Client: The target is the group II intron maturase-specific domain-containing protein from Alteromonas mediterranea: MFMNSELATNDIRRAIDAAIGRYHNNPIKLGATHVDGWGDHFKKLRGVWYRLCPLDGWVKARKFEVLYGDFKKL

The starting antibody Fv, numbered sequentially along each chain, is: VH: EVKLEESGGGLVQPGGSMKLSCVASGFTSHKVVINWVRQSPEKGLEWVAEIRLLKKGDVTYYAESVKGRFTISSDKSKRSVYLQMNNLRAEDTGIYFCSLLEYDPEYWGQGTLVTVSS VL: QAVVTQESALTTSPGETVTLTCRSSTGANLSDYIINWVQEKPDHLFTGLIGGTSNRMPGVPARFSGSLIGDKAALTITGAQTDDEAIYFCALLGKNTWVFGGGTKLTVL

This is the structural model for those sequences.
Amino acid sequence: MFMNSELATNDIRRAIDAAIGRYHNNPIKLGATHVDGWGDHFKKLRGVWYRLCPLDGWVKARKFEVLYGDFKKL
Amino acid sequence: EVKLEESGGGLVQPGGSMKLSCVASGFTSHKVVINWVRQSPEKGLEWVAEIRLLKKGDVTYYAESVKGRFTISSDKSKRSVYLQMNNLRAEDTGIYFCSLLEYDPEYWGQGTLVTVSS
Amino acid sequence: QAVVTQESALTTSPGETVTLTCRSSTGANLSDYIINWVQEKPDHLFTGLIGGTSNRMPGVPARFSGSLIGDKAALTITGAQTDDEAIYFCALLGKNTWVFGGGTKLTVL
């Protein structure tokens, strides 16, 4: 959902890109074990999948991503 | 707003072929899964086929009843998904819907009627 | 493989709370599925209501809520309205297959 619209989206995208630069320099070092078919990085902790989010770190994966993402081991 | 529009249905004889189209717009995520679902009085709602629009290439799945006869495909430049239906049978008669799954939300089109009859 | 069972019909009155249920008759673990609820109105007008067990679709009134109760998925309508008269399907969306229930016809009198 976009509110006030493309400029706000671009600012958020830039923030995400900067955070990705800090976190994605080495996602394996950050604990990533898998990548999905859309390019996102994941790990499993105590039976639960987490996605590496540039702004928030490790967040709980959506069940959609787990079911449909076709995870590949790194 | 996500919008889906199916087209291409009609009357066809057993053994014939037909291609359905689904035009999808308004979705904001790059993680998109599109399905064809059909409705008939005899079987109710029945899943038919799925396409996952992955970065490295589309991945497809089919219900056993249509495997080998139906092919789901995409044309991202036209925001379209297709269902090529070959060797059609009377039991394939129904209203065919495309459904878009954007994470948890599920969006439906209006449906297109396929009638397989002599 | 999985067979999904729903009540075939339920009757309620305006203002009442009604709960529709959805379960696997073969004992499949609901945690392996995305559970969606879809409303059908005449003429074959399908509207997604609830995705991922409990998340309302945009524009769906707050009187619709989804939950898990034991081994069942539940759709609860708190304060039913006459316009809620419809057929309600649950769907279990799995890794490589989807299974729909037979639908519950809700009558609001």
């Amino acid at each position: 959902m976009f509110m006030n619209s493309e400029l706000a989206t671009n600012d958020i995208r830039r923030a995400i890109d900067a955070a990705i630069g800090r976190y994605h320099n080495n996602p394996i070092k950050l604990g990533a074990t898998h990548v999905d078919g859309w390019g996102d990085h994941f790990k499993k902790l105590r039976g639960v999948w987490y996605r590496l989010c540039p702004l928030d770190g490790w967040v709980k994966a959506r069940k959609f991503e787990v079911l449909y993402g076709d995870f590949k081991k790194l | 707003e996500v919008k889906l529009e199916e087209s291409g249905g009609g009357l066809v004889q057993p053994g014939g072929s037909m291609k359905l189209s689904c035009v999808a717009s308004g979705f904001t995520s790059h993680k998109v899964v599109i399905n064809w679902v059909r409705q008939s009085p005899e079987k109710g709602l029945e899943w038919v086929a799925e396409i996952r629009l992955l970065k490295k290439g589309d991945v497809t799945y089919y219900a056993e009843s249509v495997k080998g006869r139906f092919t789901i495909s995409s044309d991202k430049s036209k925001r379209s998904v297709y269902l090529q239906m070959n060797n059609l049978r009377a039991e394939d008669t129904g209203i065919y819907f495309c459904s878009l799954l954007e994470y948890d939300p599920e969006y439906w089109g209006q449906g297109t009627l396929v009638t397989v009859s002599s | 493989q999985a067979v999904v069972t729903q009540e075939s019909a339920l009757t309620t009155s305006p203002g009442e709370t009604v709960t529709l249920t959805c379960r696997s008759s073969t004992g499949a673990n609901l945690s392996d599925y995305i559970i969606n609820w879809v409303q059908e109105k005449p003429d074959h007008l399908f509207t997604g209501l609830i995705g991922g067990t409990s998340n309302r679709m945009p524009g769906v009134p707050a009187r619709f809520s989804g939950s898990l109760i034991g081994d069942k998925a539940a759709l609860t309508i708190t304060g039913a309205q006459t316009d809620d008269e419809a057929i309600y399907f649950c769907a279990l969306l799995g890794k490589n297959t989807w299974v729909f229930g037979g639908g519950t016809k809700l009558t609001v009198l």

Consultant: Every structure and outcome here is a computed prediction, not a laboratory measurement.

Client: Would VH K31->S be preferred over the starting design, our first reference, for engaging the target?

Consultant: No, the reference is predicted to bind far better. VH K31, in CDR-H1, forms salt bridges with the target's D36, D40 and E65 and lies against W38 and F64. Serine has neither the charge nor the reach, which probably explains why the variant cannot be placed reliably.

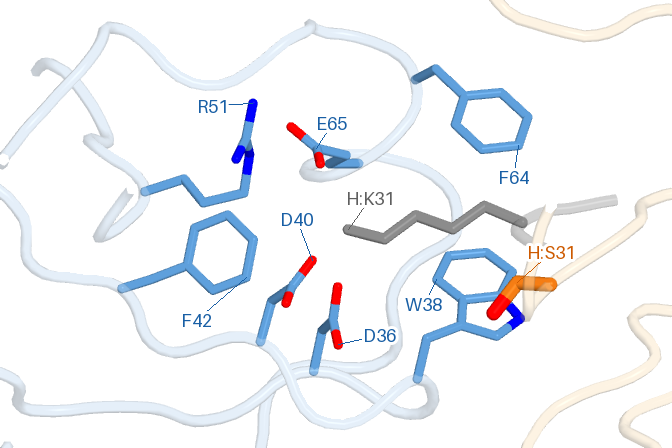
VH K31->S on the earlier design's pose near the target's D36, D40 and E65, with the old side chain gray, the new one orange and target residues blue. In every panel, a dashed line is a polar contact in that particular model; the discussion ignores those that don't recur across predictions.

Client: How should VL I34->E rank against the reference?

Consultant: Below it in predicted binding. This CDR-L1 isoleucine nestles against the target's helical K63, F64 and L67. The variant's placement is uncertain, but a charge is likely unwelcome on so greasy a patch, even beside a lysine.

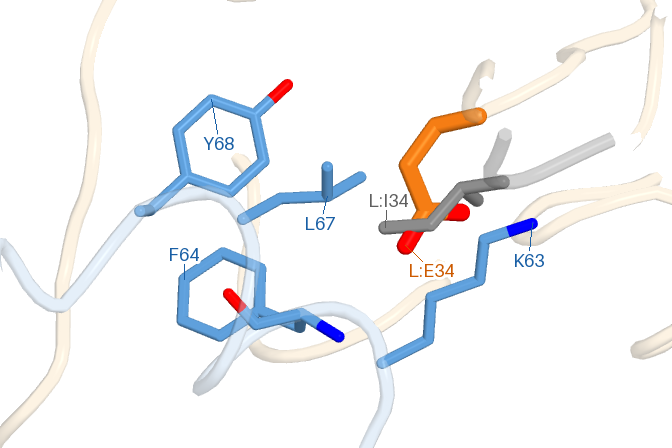
VL I34->E beside the target's K63, F64 and L67.

Client: What does VH T28->A/VL I34->V do to affinity?

Consultant: It lowers predicted affinity, and no dependable binding mode emerges. VH T28 in CDR-H1 touches the target's F2, while VL I34 covers the helical patch. Both edits shorten a side chain and may weaken packing, but their effects cannot be separated.

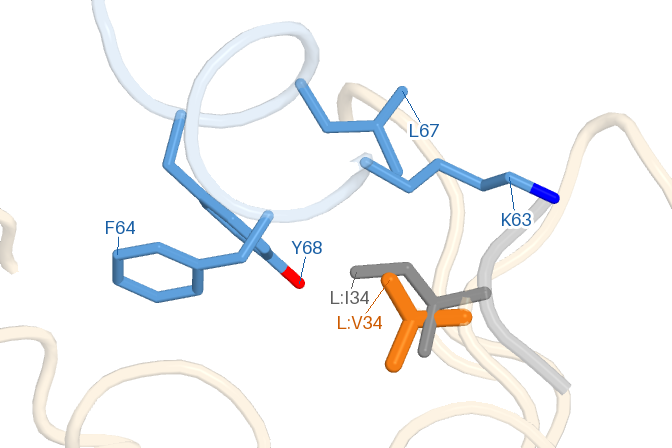
VL I34->V beside the target's K63, F64 and L67.

Client: Does the VH L54->V variant hold the target more tightly?

Consultant: Seemingly not; its modelled grip stays similar. In CDR-H2, leucine rests on the target's G37, W38 and D70, whereas valine reaches only G37 and W38. Elsewhere, VH H30 gains a backbone hydrogen bond to W38, and VL K95 meets the target's L67. These may offset the loss, or leucine's touch on D70 may be worth little.

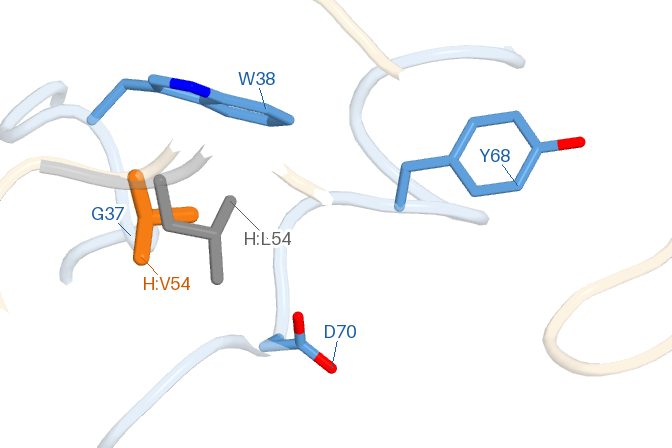
VH L54->V among the target's G37, W38 and D70.

Client: True or false: VH R52->L/VH L101->M changes binding very little.

Consultant: False; predicted binding deteriorates sharply, leaving no trustworthy pose. VH R52 in CDR-H2 lies against the target's Y68 and pairs with D70, while VH L101 in CDR-H3 contacts F64 and Y68. Leucine cannot make the salt bridge and methionine may fit the rings differently, so either could be responsible.

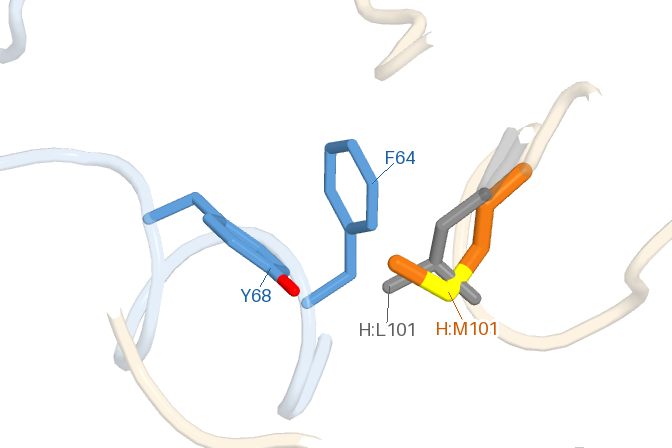
VH L101->M beside the target's F64 and Y68.

Client: Would VH V32->I/VH L53->I be preferred over the reference?

Consultant: No; neither design is predicted to bind better. VH position 32 in CDR-H1 only grazes the target's W38, before and after. VH position 53 in CDR-H2 keeps its hydrogen bond to W38 through its own backbone, which a similar side chain would be expected to preserve.

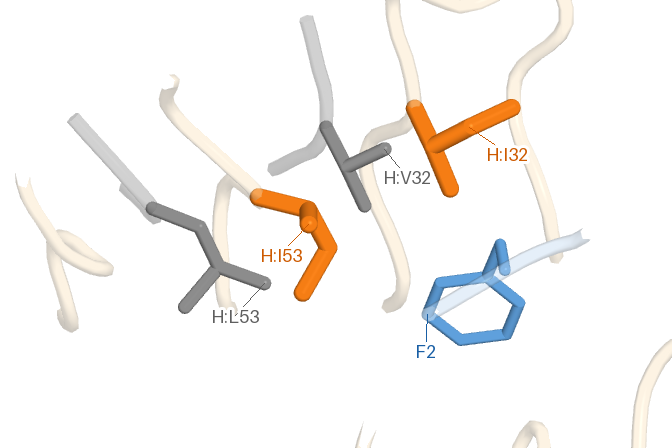
VH V32->I/VH L53->I with the target's F2.

Client: Where should VH V32->R/VL Y33->F rank?

Consultant: Far below the reference in predicted binding, with no settled placement. VL Y33 in CDR-L1 bonds to the target's K63 through its backbone, which phenylalanine could in principle do too. A long, charged arginine at VH position 32 might disturb its loop, but the contacts do not identify the cause.

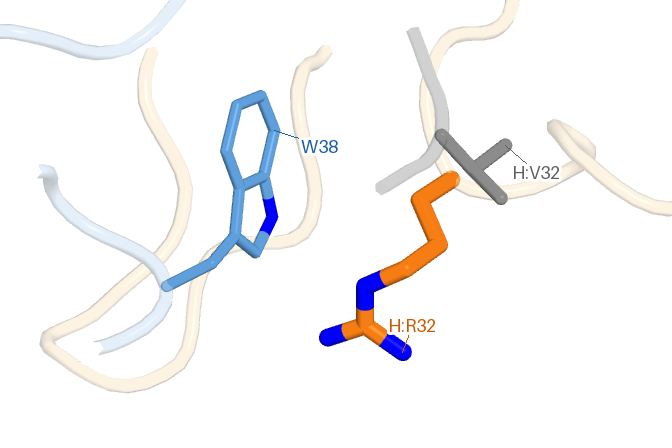
VH V32->R on the earlier design's pose, near the target's W38.

Client: How does VH L101->F/VL W98->E affect affinity?

Consultant: Predicted affinity falls. At VH position 101, phenylalanine keeps the target's Y68 but loses F64. In CDR-L3, glutamate gives up the tryptophan's faint touch on Y68. VH K31 also loses F64, and VL G94 its backbone hydrogen bond to Y68. The fit around both rings seems disturbed, though neither edit can be singled out.

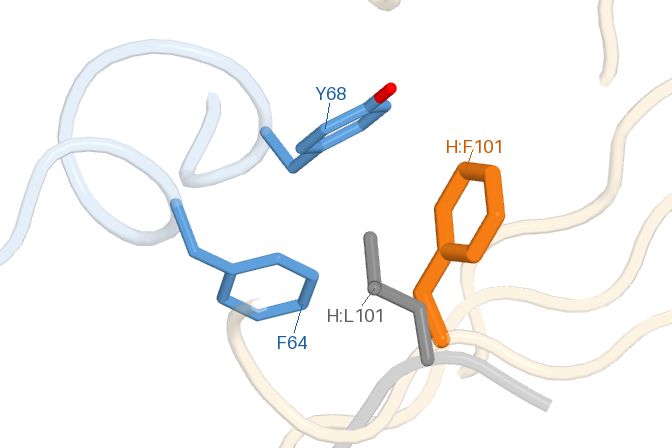
VH L101->F beside the target's F64 and Y68.

Client: Does VH D104->H give a tighter hold?

Consultant: Seemingly not; the modelled grip loosens greatly and the pose becomes uncertain. This CDR-H3 aspartate forms a salt bridge with R62 in a target loop. Histidine has no negative charge to offer, suggesting that this pairing is an important anchor.

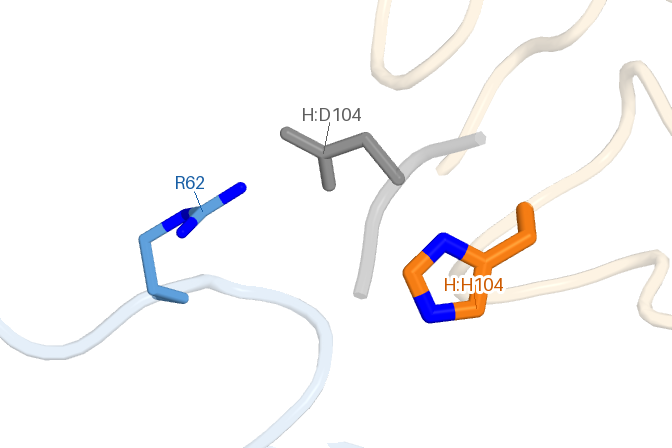
VH D104->H on the earlier design's pose, near the target's R62.

Client: True or false: VH H30->R/VL S31->D leaves binding nearly unchanged.

Consultant: False; predicted binding improves, and this becomes the reference. In CDR-H1, histidine simply leans on the target's W38, whereas arginine hydrogen bonds to that residue's backbone and forms a salt bridge with D40. VL D31 in CDR-L1 keeps the serine's backbone bond to the target's K63. VL L93 gains a backbone bond to the target's Y68, and VL K95 meets L67. Arginine suits this acidic area, but the credit belongs to the pair.

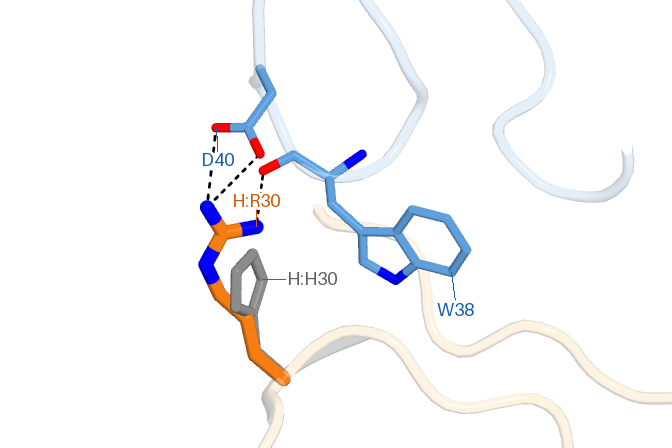
VH H30->R beside the target's W38 and D40.

Client: Would VH K31->F/VH L101->F be preferred over this new reference?

Consultant: No, the reference is predicted to bind much better, and the variant finds no convincing pose. Phenylalanine cannot replace the lysine's salt bridges to the target's D36, D40 and E65. Both edits also put bulky rings where the old side chains meet the target's F64, which may cause crowding.

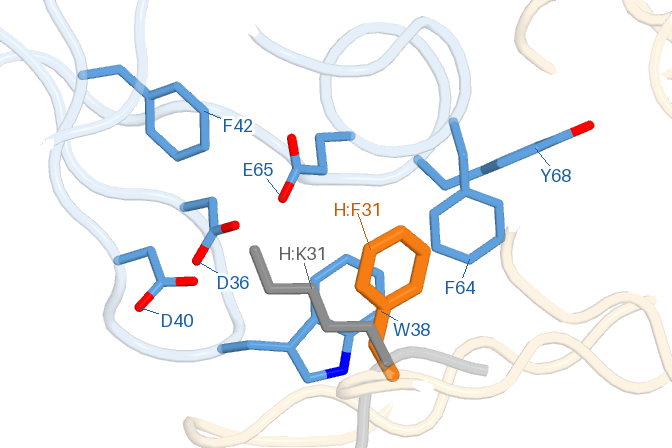
VH K31->F on the earlier design's pose, among the target's D36, W38, D40, F64 and E65.

Client: How should VH R30->Y/VH R52->K be ranked?

Consultant: Below the reference in predicted binding. Tyrosine contacts the target's R14 and W38 and hydrogen bonds to W38 and D40, but the D40 salt bridge is gone. VH R52 only rests on the target's Y68 in this reference; lysine adds a bond to that residue's backbone and a salt bridge with D70. VH gains further contacts with the target's F2 and W38, yet VL L93, G94 and K95 let go of its Y68 and L67. The losses apparently outweigh the gains.

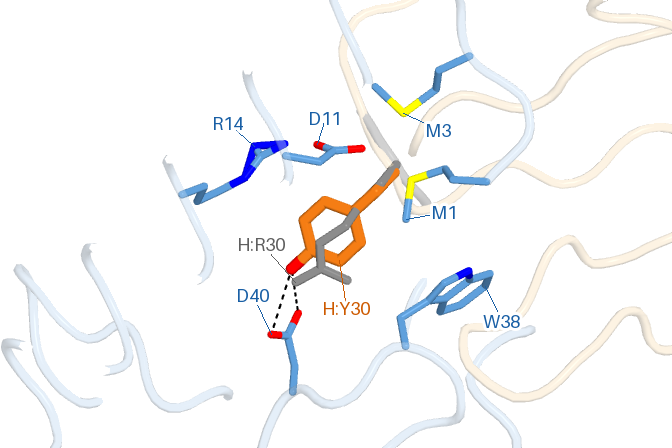
VH R30->Y near the target's R14, W38 and D40, with the old binder laid onto the new pose.

Client: What does VH L54->K do to affinity?

Consultant: It raises predicted affinity, and the edit joins the reference. Lysine keeps the leucine's contacts with the target's G37, W38 and D70, adding a salt bridge with D70 and hydrogen bonds to the backbone of Y68 and G69. Its hydrocarbon stem seems to stand in for leucine while its charged tip satisfies the target loop. VH Y103 also gains a hydrogen bond to the target's E65, though VL L93 loses its bond to Y68.

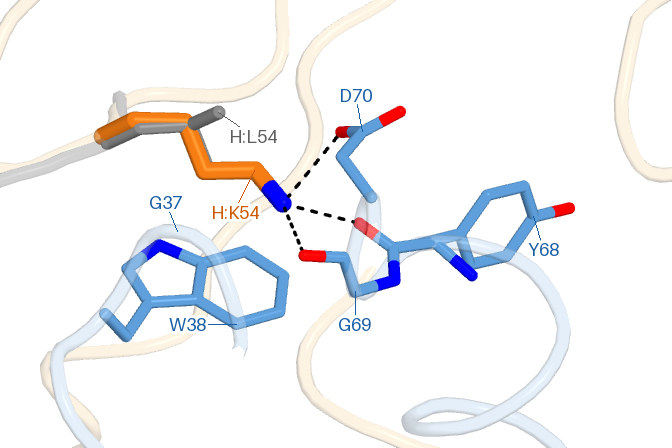
VH L54->K among the target's G37, W38, Y68, G69 and D70.

Client: Does the VH L53->P variant hold on more tightly?

Consultant: Seemingly not; its predicted grip is far looser, with no reliable placement. VH L53 bonds to the target's W38 through its backbone, as isoleucine also does. Proline lacks an amide hydrogen and restricts the backbone, so it may break that bond or reshape CDR-H2.

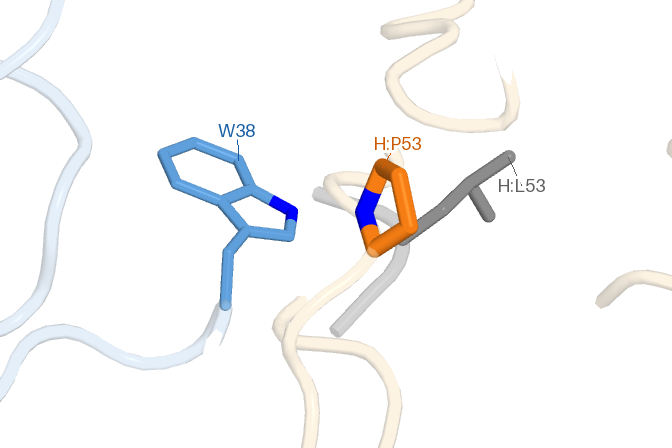
VH L53->P on the earlier design's pose, near the target's W38.

Client: True or false: VH K55->I/VH P105->Y makes little difference to binding.

Consultant: False; predicted binding improves, and both edits are carried forward. In CDR-H2, isoleucine keeps the lysine's backbone-to-backbone bond with the target's G37 and its contact with W38. VH position 105 in CDR-H3 makes no lasting target contact as either residue. The contacts leave the gain unexplained; a better hydrophobic fit or altered loop flexibility is possible.

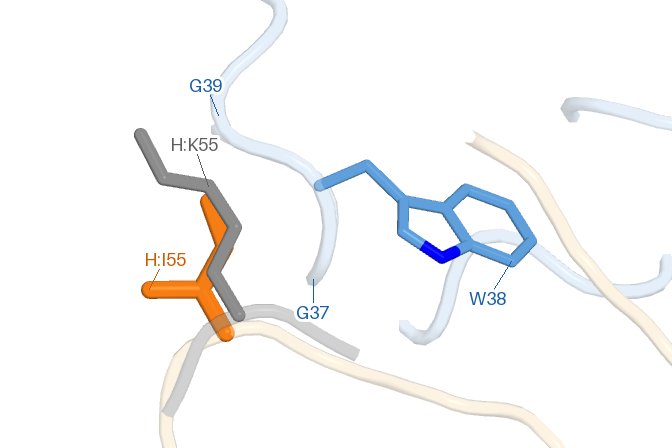
VH K55->I beside the target's G37, W38 and G39.

Client: Would VH K31->F alone be preferred over the reference?

Consultant: No, the reference is predicted to bind better. Phenylalanine still lies against the target's W38 and F64, and it removes a like-charge approach to R51, but the salt bridges with D36, D40 and E65 vanish. Together with the serine result, this suggests that bulk alone cannot replace the positive charge.

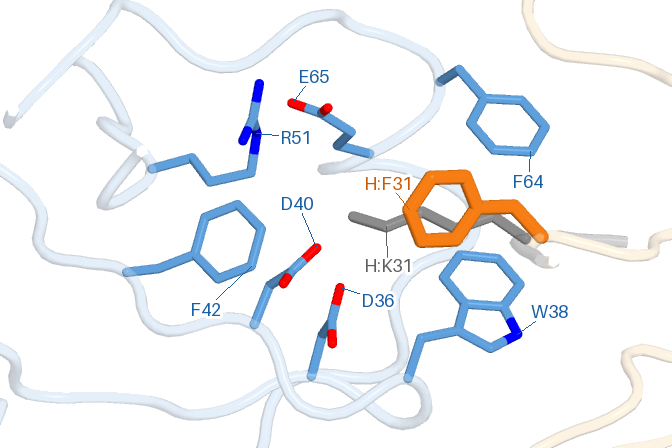
VH K31->F among the target's D36, W38, D40, R51, F64 and E65.

Client: Which design is best overall?

Consultant: The one carrying VH H30->R/VH L54->K/VH K55->I/VH P105->Y/VL S31->D. It has a confidently modelled interface and is predicted to bind far better than the start: VH: EVKLEESGGGLVQPGGSMKLSCVASGFTSRKVVINWVRQSPEKGLEWVAEIRLKIKGDVTYYAESVKGRFTISSDKSKRSVYLQMNNLRAEDTGIYFCSLLEYDYEYWGQGTLVTVSS VL: QAVVTQESALTTSPGETVTLTCRSSTGANLDDYIINWVQEKPDHLFTGLIGGTSNRMPGVPARFSGSLIGDKAALTITGAQTDDEAIYFCALLGKNTWVFGGGTKLTVL

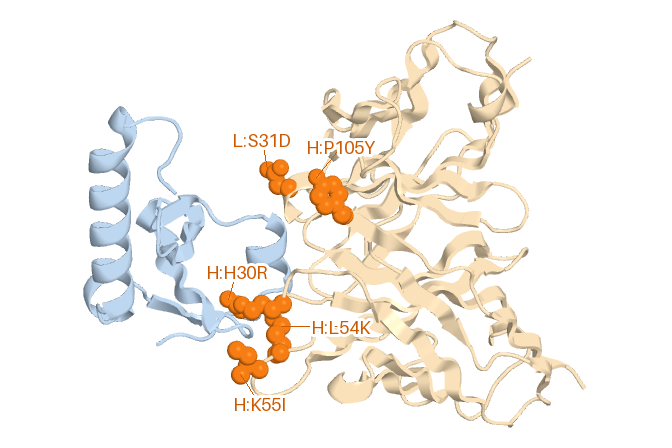
The whole final complex, with the target pale blue, the binder pale orange and side chains that differ from the start as orange spheres.

Client: What does this target want from a binder?

Consultant: The predictions favor long, positive side chains facing its acidic residues: VH K31 at D36, D40 and E65, and VH K54 at D70. VH R30 and VH R52 fit the same pattern, though neither is edited alone. The target's R62 calls for the opposite charge, supplied by VH D104.

The target's F64, L67 and Y68 appear to suit aliphatic partners such as VL I34 and VH L101, with VH V33 and VH Y103 alongside. Backbone hydrogen bonds complete the interface, from VH L53 and VH I55 to the target's W38 and G37, and from VL D31, Y33 and G94 to its K63 and Y68.

The predictions disfavor removing the charge at VH 31 or 104, placing an acid at VL 34, and putting proline at VH 53. On weaker evidence from paired edits, they also discourage replacing VH L101 or gaining VH contacts at the expense of VL's hold on the target's L67 and Y68.